The target is a bacterial putative pterin-4-alpha-carbinolamine dehydratase.

Target sequence: MVGRRGQEGAMAADEDTIEPPHGWELTGDRLHRELEFADFTEAFAFMTRVAAEAERMDHHPDWSNSYNTVTIDLVSHDAGGLTSRDQALAEAINSLVDAPDDV

Starting nanobody, numbered sequentially along its chain: QVQLQESGGGLVQAGGSLRLSCAASGSTISNYYPTWYRQAPGKQREWVATMSRGGYTYYASSVEGRFTLSRDNAKNTVYLQMNSLKPEDTAVYYCNLDDEKPIYWGQGTQVTVSS

This is the structural model for those sequences.
Amino acid sequence: MVGRRGQEGAMAADEDTIEPPHGWELTGDRLHRELEFADFTEAFAFMTRVAAEAERMDHHPDWSNSYNTVTIDLVSHDAGGLTSRDQALAEAINSLVDAPDDV
Amino acid sequence: QVQLQESGGGLVQAGGSLRLSCAASGSTISNYYPTWYRQAPGKQREWVATMSRGGYTYYASSVEGRFTLSRDNAKNTVYLQMNSLKPEDTAVYYCNLDDEKPIYWGQGTQVTVSS
Repeated sequence: MVGRRGQEGAMAADEDTIEPPHGWELTGDRLHRELEFADFTEAFAFMTRVAAEAERMDHHPDWSNSYNTVTIDLVSHDAGGLTSRDQALAEAINSLVDAPDDV
Repeated sequence: QVQLQESGGGLVQAGGSLRLSCAASGSTISNYYPTWYRQAPGKQREWVATMSRGGYTYYASSVEGRFTLSRDNAKNTVYLQMNSLKPEDTAVYYCNLDDEKPIYWGQGTQVTVSS
């Protein structure tokens, strides 16, 4: 029988955890997103725009591309986890994905 | 080591403005990524805004267009101008230089926006 935990420890939320930006999933110690485009040309053009932002910020993603799919992981390897640079790059990427405001 | 002091919080009506300050000593802020975070009671701490070493600014979508991050190198200080404040902006605001070292939080500065 699986026991139920008491609530005392679980009620003390981990307040050091930073909320991920919209569209991003916190997976372990990184921010993760998968994007699909119409074709390779659109995927690569997107990656080129992200590369420009990464250079301006001096912070670069761990990412891959397969045809029309781009997989992006953001983490600060020098810090051993997430920093504000990952948050900032994630938001910059969000702006490149949809400028017309899904809101 | 770098010392940071947040200030400028207070009580303000919805639609109002506040300017937060983060004064640094012990190092030059332009060598770092000055960042503001905030935490409301019972919620996760969230990222608000970051400035790159080159002076580019980045904002969480919830505050973009309302908040402006700036720095004054002569005073070694970073500012967060908060306009059109909403009750949802109520939180303790923290600054950090994002230097990849210890992630420890100071006391922050309380911002309370009444409806």

All structures and binding changes here are computed predictions, not measurements.

## Trial 1: S52Y

Q: The template, the best design so far, begins as the starting nanobody. What does S52Y in its CDR2 do?

A: It is predicted to be neutral, so the template stays. Ser52 only grazes the target's Arg56 and Met57, while tyrosine rests against Met57 and Arg85. The binder moves and loses its Arg53 salt bridge to target Asp58, so gains and losses may cancel.

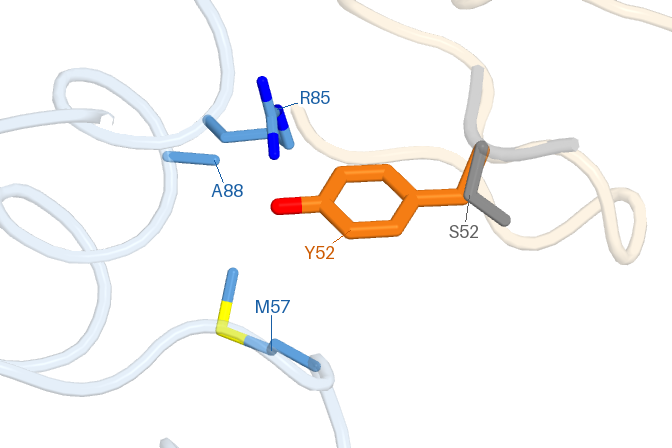
S52Y near target Met57, Arg85 and Ala88, with the old side chain gray, the new one orange and target residues blue. Each close-up shows one of several predicted models, with close polar atoms joined by dashes; the discussion ignores those that don't recur across predictions.

## Trial 2: Y56Q and P102Y

Q: How does Y56Q in CDR2 fare with P102Y in CDR3?

A: Computed binding goes up, and this becomes the template. Glutamine lies against target Arg56 as tyrosine did, and Tyr102 brushes target Arg4, where proline had no lasting contact. The binder resettles, but the contacts explain little and neither change can be credited alone.

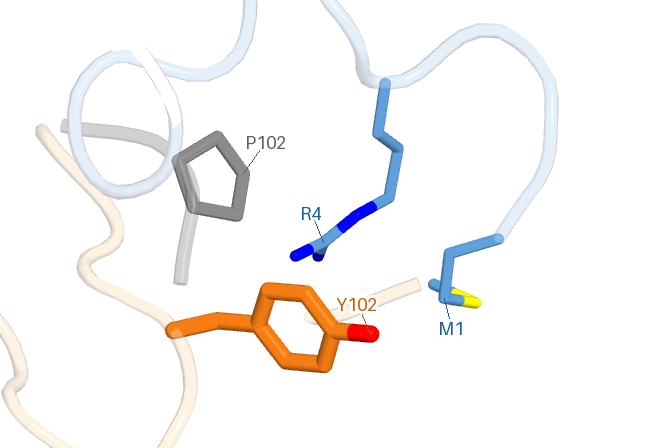
P102Y near target Met1 and Arg4, with the old binder overlaid on the new pose.

## Trial 3: S52P and D98S

Q: What follows from S52P with D98S in CDR3?

A: The pair is predicted to be strongly deleterious and is dropped. The template's Asp98 hydrogen-bonds to target Thr83 and forms a salt bridge with Arg85. Serine lacks that charge and proline may distort CDR2, but the variant cannot be placed reliably enough to tell.

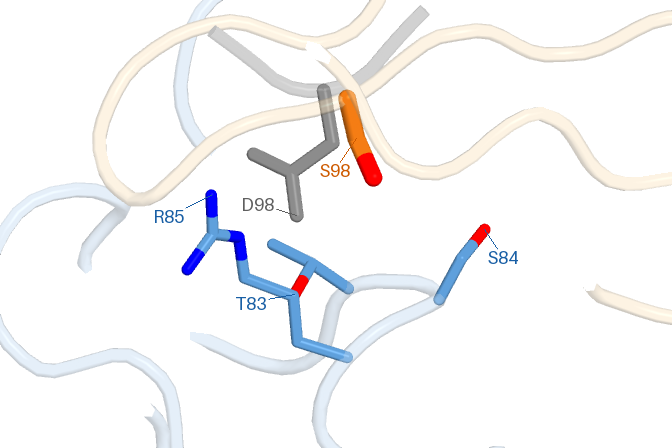
D98S beside target Thr83, Ser84 and Arg85.

## Trial 4: Y33I

Q: What does Y33I do in CDR1?

A: It is predicted to bind worse, so Tyr33 stays. Tyrosine hydrogen-bonds to the target backbone at Met57 and Asp58 and leans on Arg85. Isoleucine keeps only the Arg85 contact, suggesting that tyrosine's reach and hydroxyl matter.

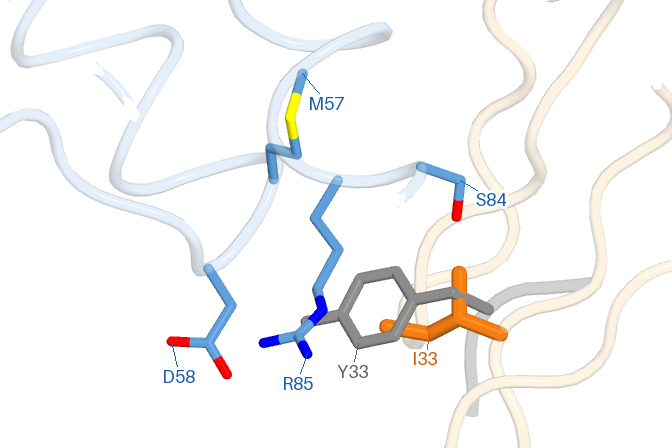
Y33I among target Met57, Asp58, Ser84 and Arg85.

## Trial 5: Y58W

Q: How does Y58W, exchanging CDR2 aromatics, turn out?

A: It is a better predicted binder and becomes the template. Tyrosine touches target Met57, Ala88 and Ala92, whereas tryptophan covers Arg56 and Met57 and hydrogen-bonds to Glu53. A broad ring with an NH donor seems to suit this helix. As the binder adjusts, its Tyr37 and Asn96 gain hydrogen bonds to target Ser84, though Asp98 loses its salt bridge.

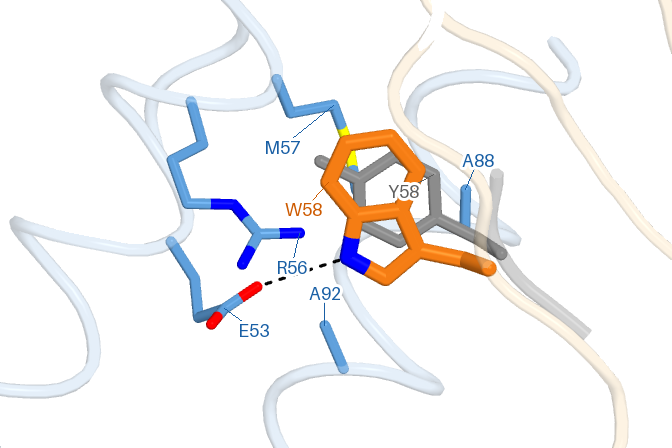
Y58W with target Glu53, Arg56, Met57, Ala88 and Ala92.

## Trial 6: S52T

Q: What comes of adding a methyl group through S52T?

A: Computed binding goes down, and Ser52 stays. Threonine touches target Met57 more than serine does, but the binder's Tyr33 loses its packing and hydrogen bond there. The branched side chain may interfere with a more useful neighbour.

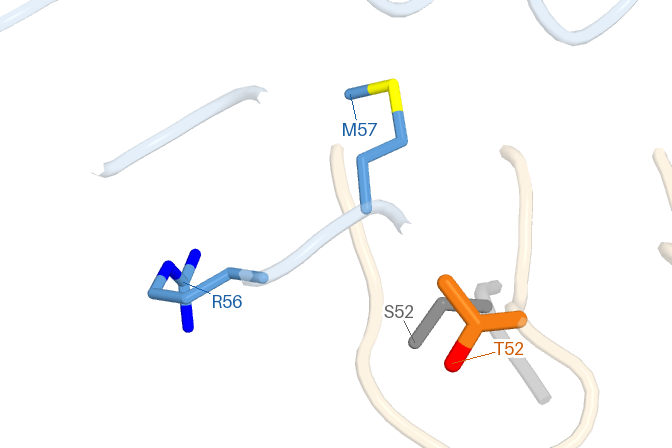
S52T beside target Arg56 and Met57.

## Trial 7: S52T and E100G

Q: And if S52T comes with E100G in CDR3?

A: The variant is predicted to bind far worse and is discarded. Thr52 again meets target Met57 as Tyr33 loses packing there. Gly100 trades glutamate's contact with target Asp78 for a backbone hydrogen bond to Ala79. The drop exceeds that of S52T alone, so glycine probably adds a cost, perhaps by loosening the loop.

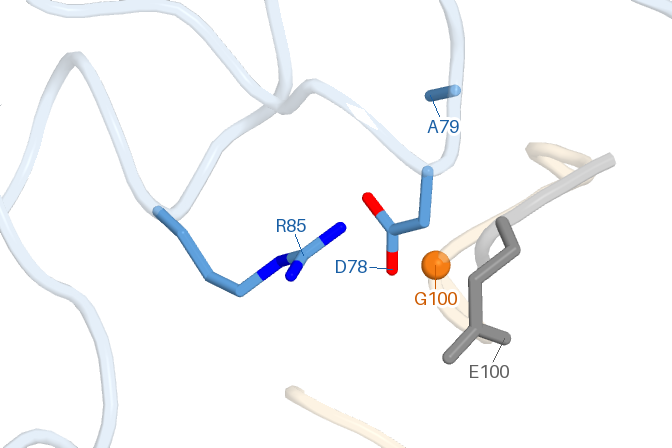
E100G near target Asp78, Ala79 and Arg85.

## Trial 8: T50Y

Q: What is the effect of T50Y in CDR2?

A: It is predicted to be harmful, so Thr50 remains. Threonine touches target Ala88, while tyrosine also reaches Met57, Ser84 and Arg85 and hydrogen-bonds to the Met57 backbone. However, the binder's Tyr33 loses its backbone bonds to target Met57 and Asp58. The rings apparently compete for one site.

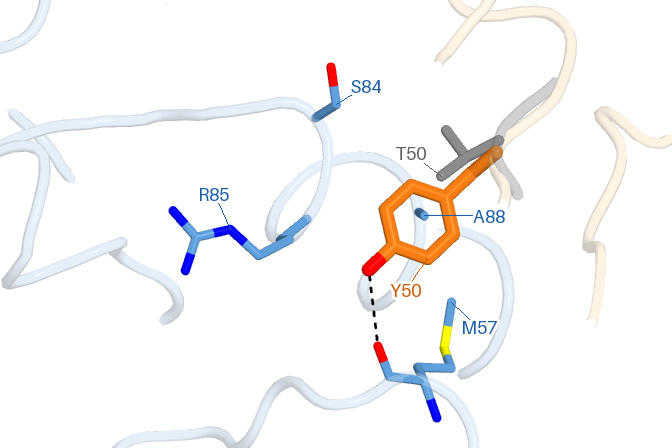
T50Y among target Met57, Ser84, Arg85 and Ala88.

## Trial 9: N31L and Q56G

Q: What happens with N31L in CDR1 and Q56G?

A: The pair is predicted to be beneficial and becomes the template. Position 31 has no lasting target contact before or after, and glycine gives up glutamine's hydrogen bond to target Arg56. Elsewhere, the binder's Ser52 settles against target Met57 and Asp98 gains a bond to Ser84. The benefit may be indirect, and its source is unresolved.

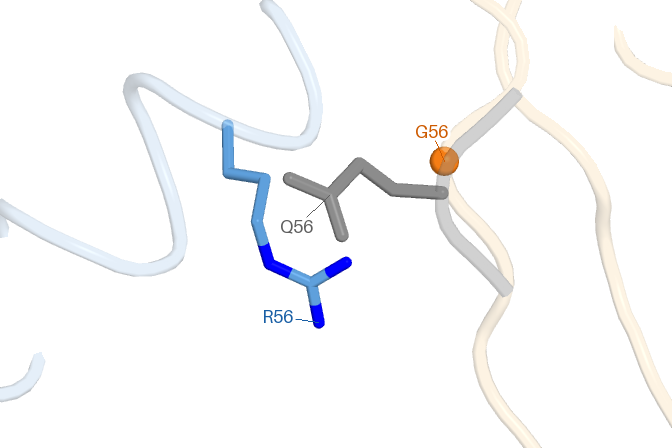
Q56G beside target Arg56.

## Trial 10: Y33L and T35G

Q: How do Y33L and T35G fare together in CDR1?

A: Computed binding goes down sharply, and the template stands. Leucine still meets target Arg85 but cannot make tyrosine's hydrogen bonds to Met57 and Asp58. Glycine removes threonine's contact with target Ser84. Both losses plausibly contribute.

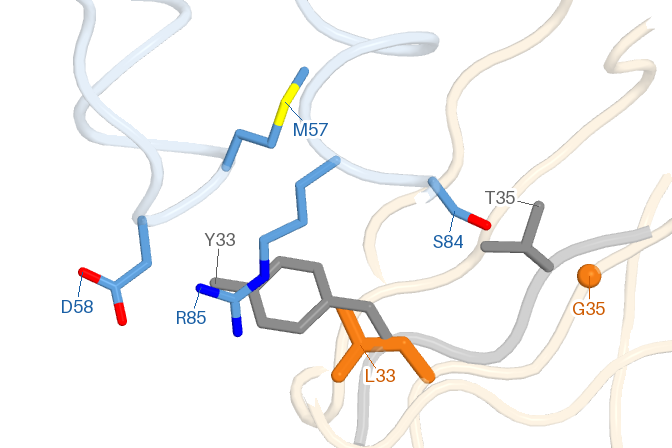
Y33L and T35G with target Met57, Asp58, Ser84 and Arg85.

## Trial 11: S52T and K101P

Q: What does S52T do alongside K101P in CDR3?

A: This is a much poorer predicted binder and is set aside. Thr52 keeps serine's contact with target Met57, but Tyr33 again loses packing there. Lys101 skims the target's N-terminal segment, while proline skims Ala79. Proline may reshape CDR3, since the binder's Tyr102 also leaves target Gly6.

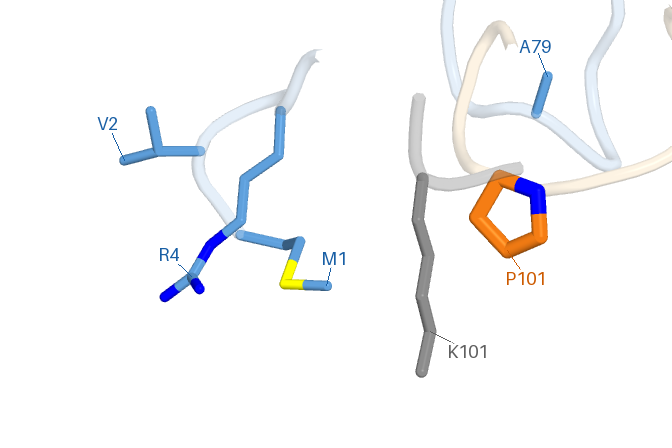
K101P with target Met1, Val2, Arg4 and Ala79.

## Trial 12: Y33N and Y102K

Q: What results from replacing tyrosines through Y33N and Y102K?

A: The pair is predicted to be very harmful, and both tyrosines stay. Asparagine keeps only the target Arg85 contact, and though polar, seems too short to bond with the Met57 and Asp58 backbone. Lysine loses Tyr102's contacts with target Gly6 and Glu8.

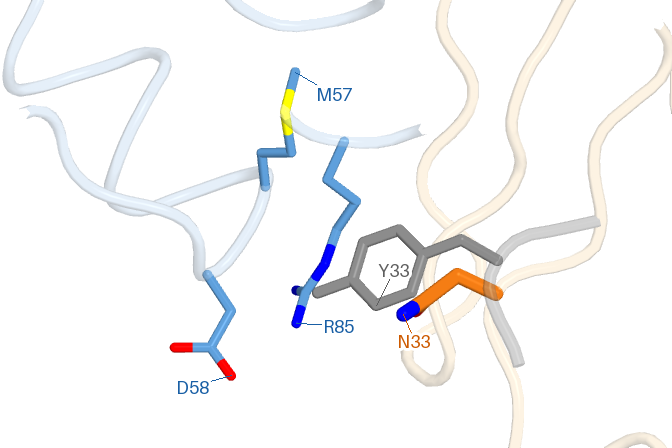
Y33N near target Met57, Asp58 and Arg85.

## Trial 13: G56L

Q: What does G56L do to the template?

A: It is predicted to bind worse, so Gly56 stays. Leucine rests on target Arg56, which glycine hardly reaches. But the binder moves, parting its Ser52 from target Met57 and its Ile103 from Gly6 and Gln7. The local contact apparently does not repay that rearrangement.

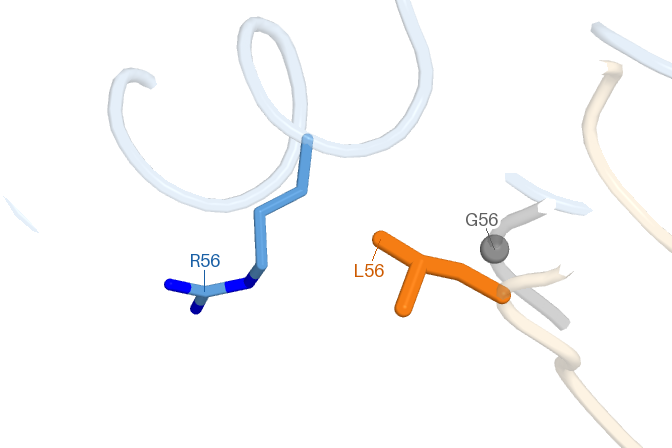
G56L beside target Arg56.

## Trial 14: W58D and I103Y

Q: How does W58D fare with I103Y in CDR3?

A: Computed binding goes down steeply, and neither is kept. Aspartate forms a salt bridge with target Arg56 but loses tryptophan's bond to Glu53, whose charge may repel it. Ile103 pairs its backbone with target Gly6 and Glu8, while tyrosine slides toward Gly3. The binder's Tyr33 also loses its backbone bonds, so several causes are possible.

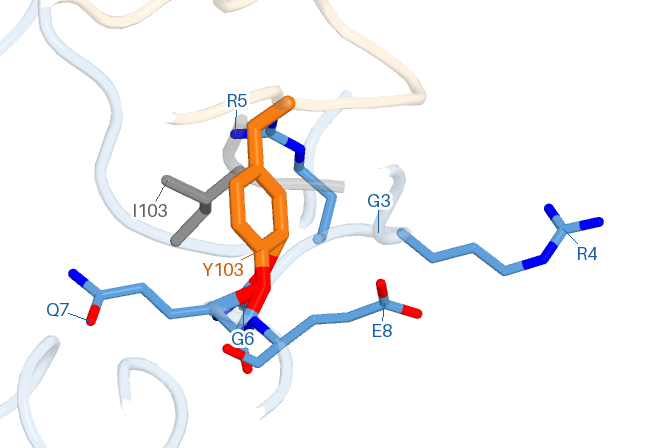
I103Y along target Gly3 through Glu8.

## Trial 15: S52G and G56E

Q: What about S52G with G56E, both in CDR2?

A: The pair is predicted to be deleterious and is dropped. Gly52 loses serine's contact with target Met57, and Tyr33 loses packing there too. Glu56, like glycine, only brushes target Arg56, so its charge seems to offer little compensation.

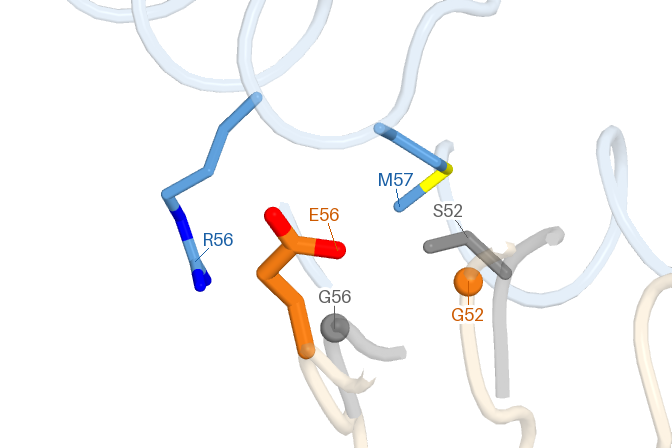
S52G and G56E near target Arg56 and Met57.

## Trial 16: D98L and I103T

Q: What do D98L and I103T do in CDR3?

A: They are predicted to bind far worse, leaving the template unchanged. Asp98 hydrogen-bonds to target Ser84, which leucine's side chain cannot do, and Ile103 lies against target Arg5 and Gln7. No dependable arrangement emerges for the variant, so its contacts are unknown.

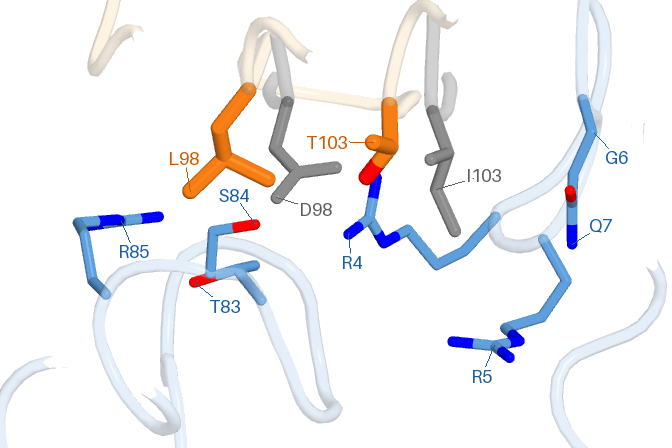
D98L and I103T overlaid on the earlier pose, near target Arg4 through Gln7 and Thr83 through Arg85.

## Trial 17: T35N and W58E

Q: What is the result of T35N with W58E?

A: It is a far poorer predicted binder and is not kept. Asn35 adds a hydrogen bond to threonine's contact with target Ser84. Glu58 forms a salt bridge with target Arg56, but the Glu53 bond and Tyr33's backbone bonds disappear. As with aspartate, a salt bridge seems a weak substitute for tryptophan, though neither acid is tested alone.

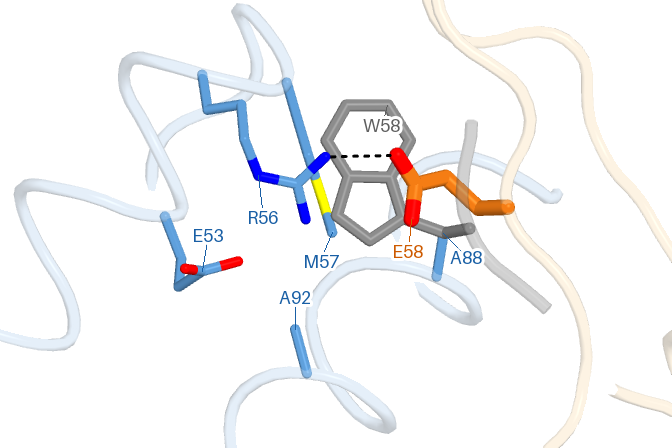
W58E with target Glu53, Arg56, Met57, Ala88 and Ala92.

## Trial 18: D98N and I103T

Q: What happens when D98N accompanies I103T?

A: Computed binding goes down, and the template stays. Thr103 loses isoleucine's hold on the target's N-terminal segment. Asn98 hydrogen-bonds to target Ser84, as aspartate does, and to Arg85. The drop is smaller than with D98L and the same partner change, suggesting that position 98 needs a polar group.

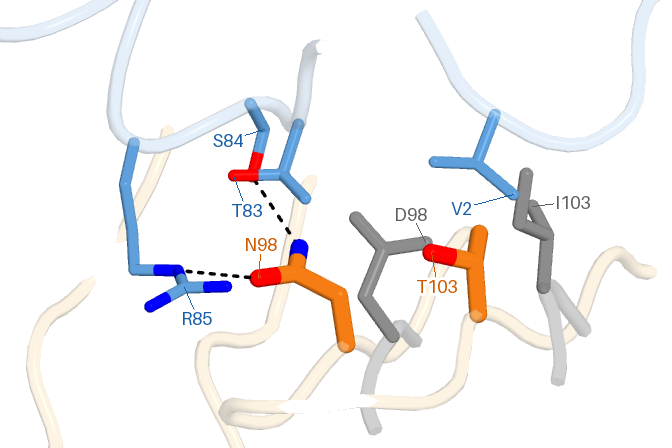
D98N and I103T with target Val2, Thr83, Ser84 and Arg85, the old binder overlaid on the new pose.

## Trial 19: S52N and Y102M

Q: How do S52N and Y102M turn out?

A: They are predicted to be harmful and are discarded. Asn52 replaces serine's packing with hydrogen bonds to the target backbone at Arg56 and Met57, while Tyr33 loses its hold on Met57, again suggesting competition. Met102 keeps tyrosine's contact with target Glu8 but not Gly6.

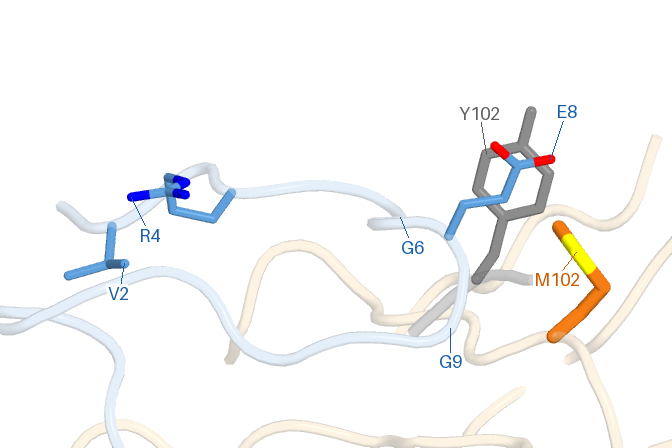
Y102M near target Val2, Arg4, Gly6, Glu8 and Gly9.

## What this target wants

The overall best is the template from trial 9, carrying N31L, Y56G, Y58W and P102Y. It is predicted to bind far better than the start, with a confidently modelled interface.

Final sequence: QVQLQESGGGLVQAGGSLRLSCAASGSTISLYYPTWYRQAPGKQREWVATMSRGGGTWYASSVEGRFTLSRDNAKNTVYLQMNSLKPEDTAVYYCNLDDEKYIYWGQGTQVTVSS

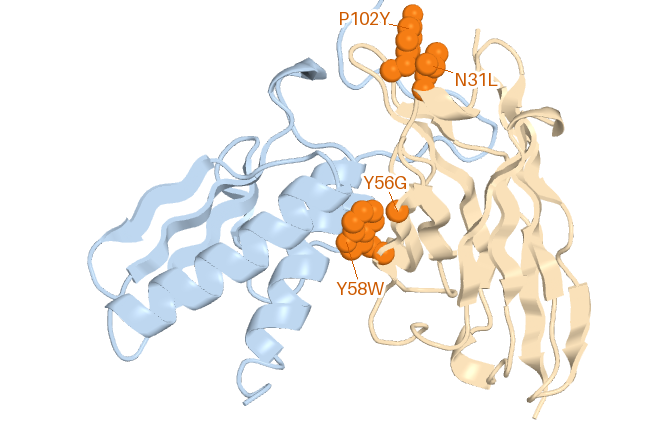
The final complex, with the target pale blue, the binder pale orange and changed side chains as orange spheres.

The predictions favor aromatics that also hydrogen-bond around target Met57: binder Tyr33 reaching the backbone, and Trp58 reaching Glu53. Around target Ser84 they favor polar groups, supplied by binder Tyr37, Asn96 and Asp98, with Thr35 alongside.

Binder residues Tyr102 through Trp105 hold the target's N-terminal segment through packing and backbone pairing, with an aromatic at 102 and isoleucine at 103 apparently preferred. The framework's Gln44, Arg45 and Trp47 also contact the target but remain untested.

The predictions favor keeping binder Thr50 and Gly56 small and retaining Ser52, although tyrosine at 52 is tolerated in the starting design. They disfavor shortening Tyr33 and, on evidence from paired changes only, acids at 58, leucine at 98, glycine at 100 and proline at 101. Above all, they argue against new contacts made at the expense of Tyr33.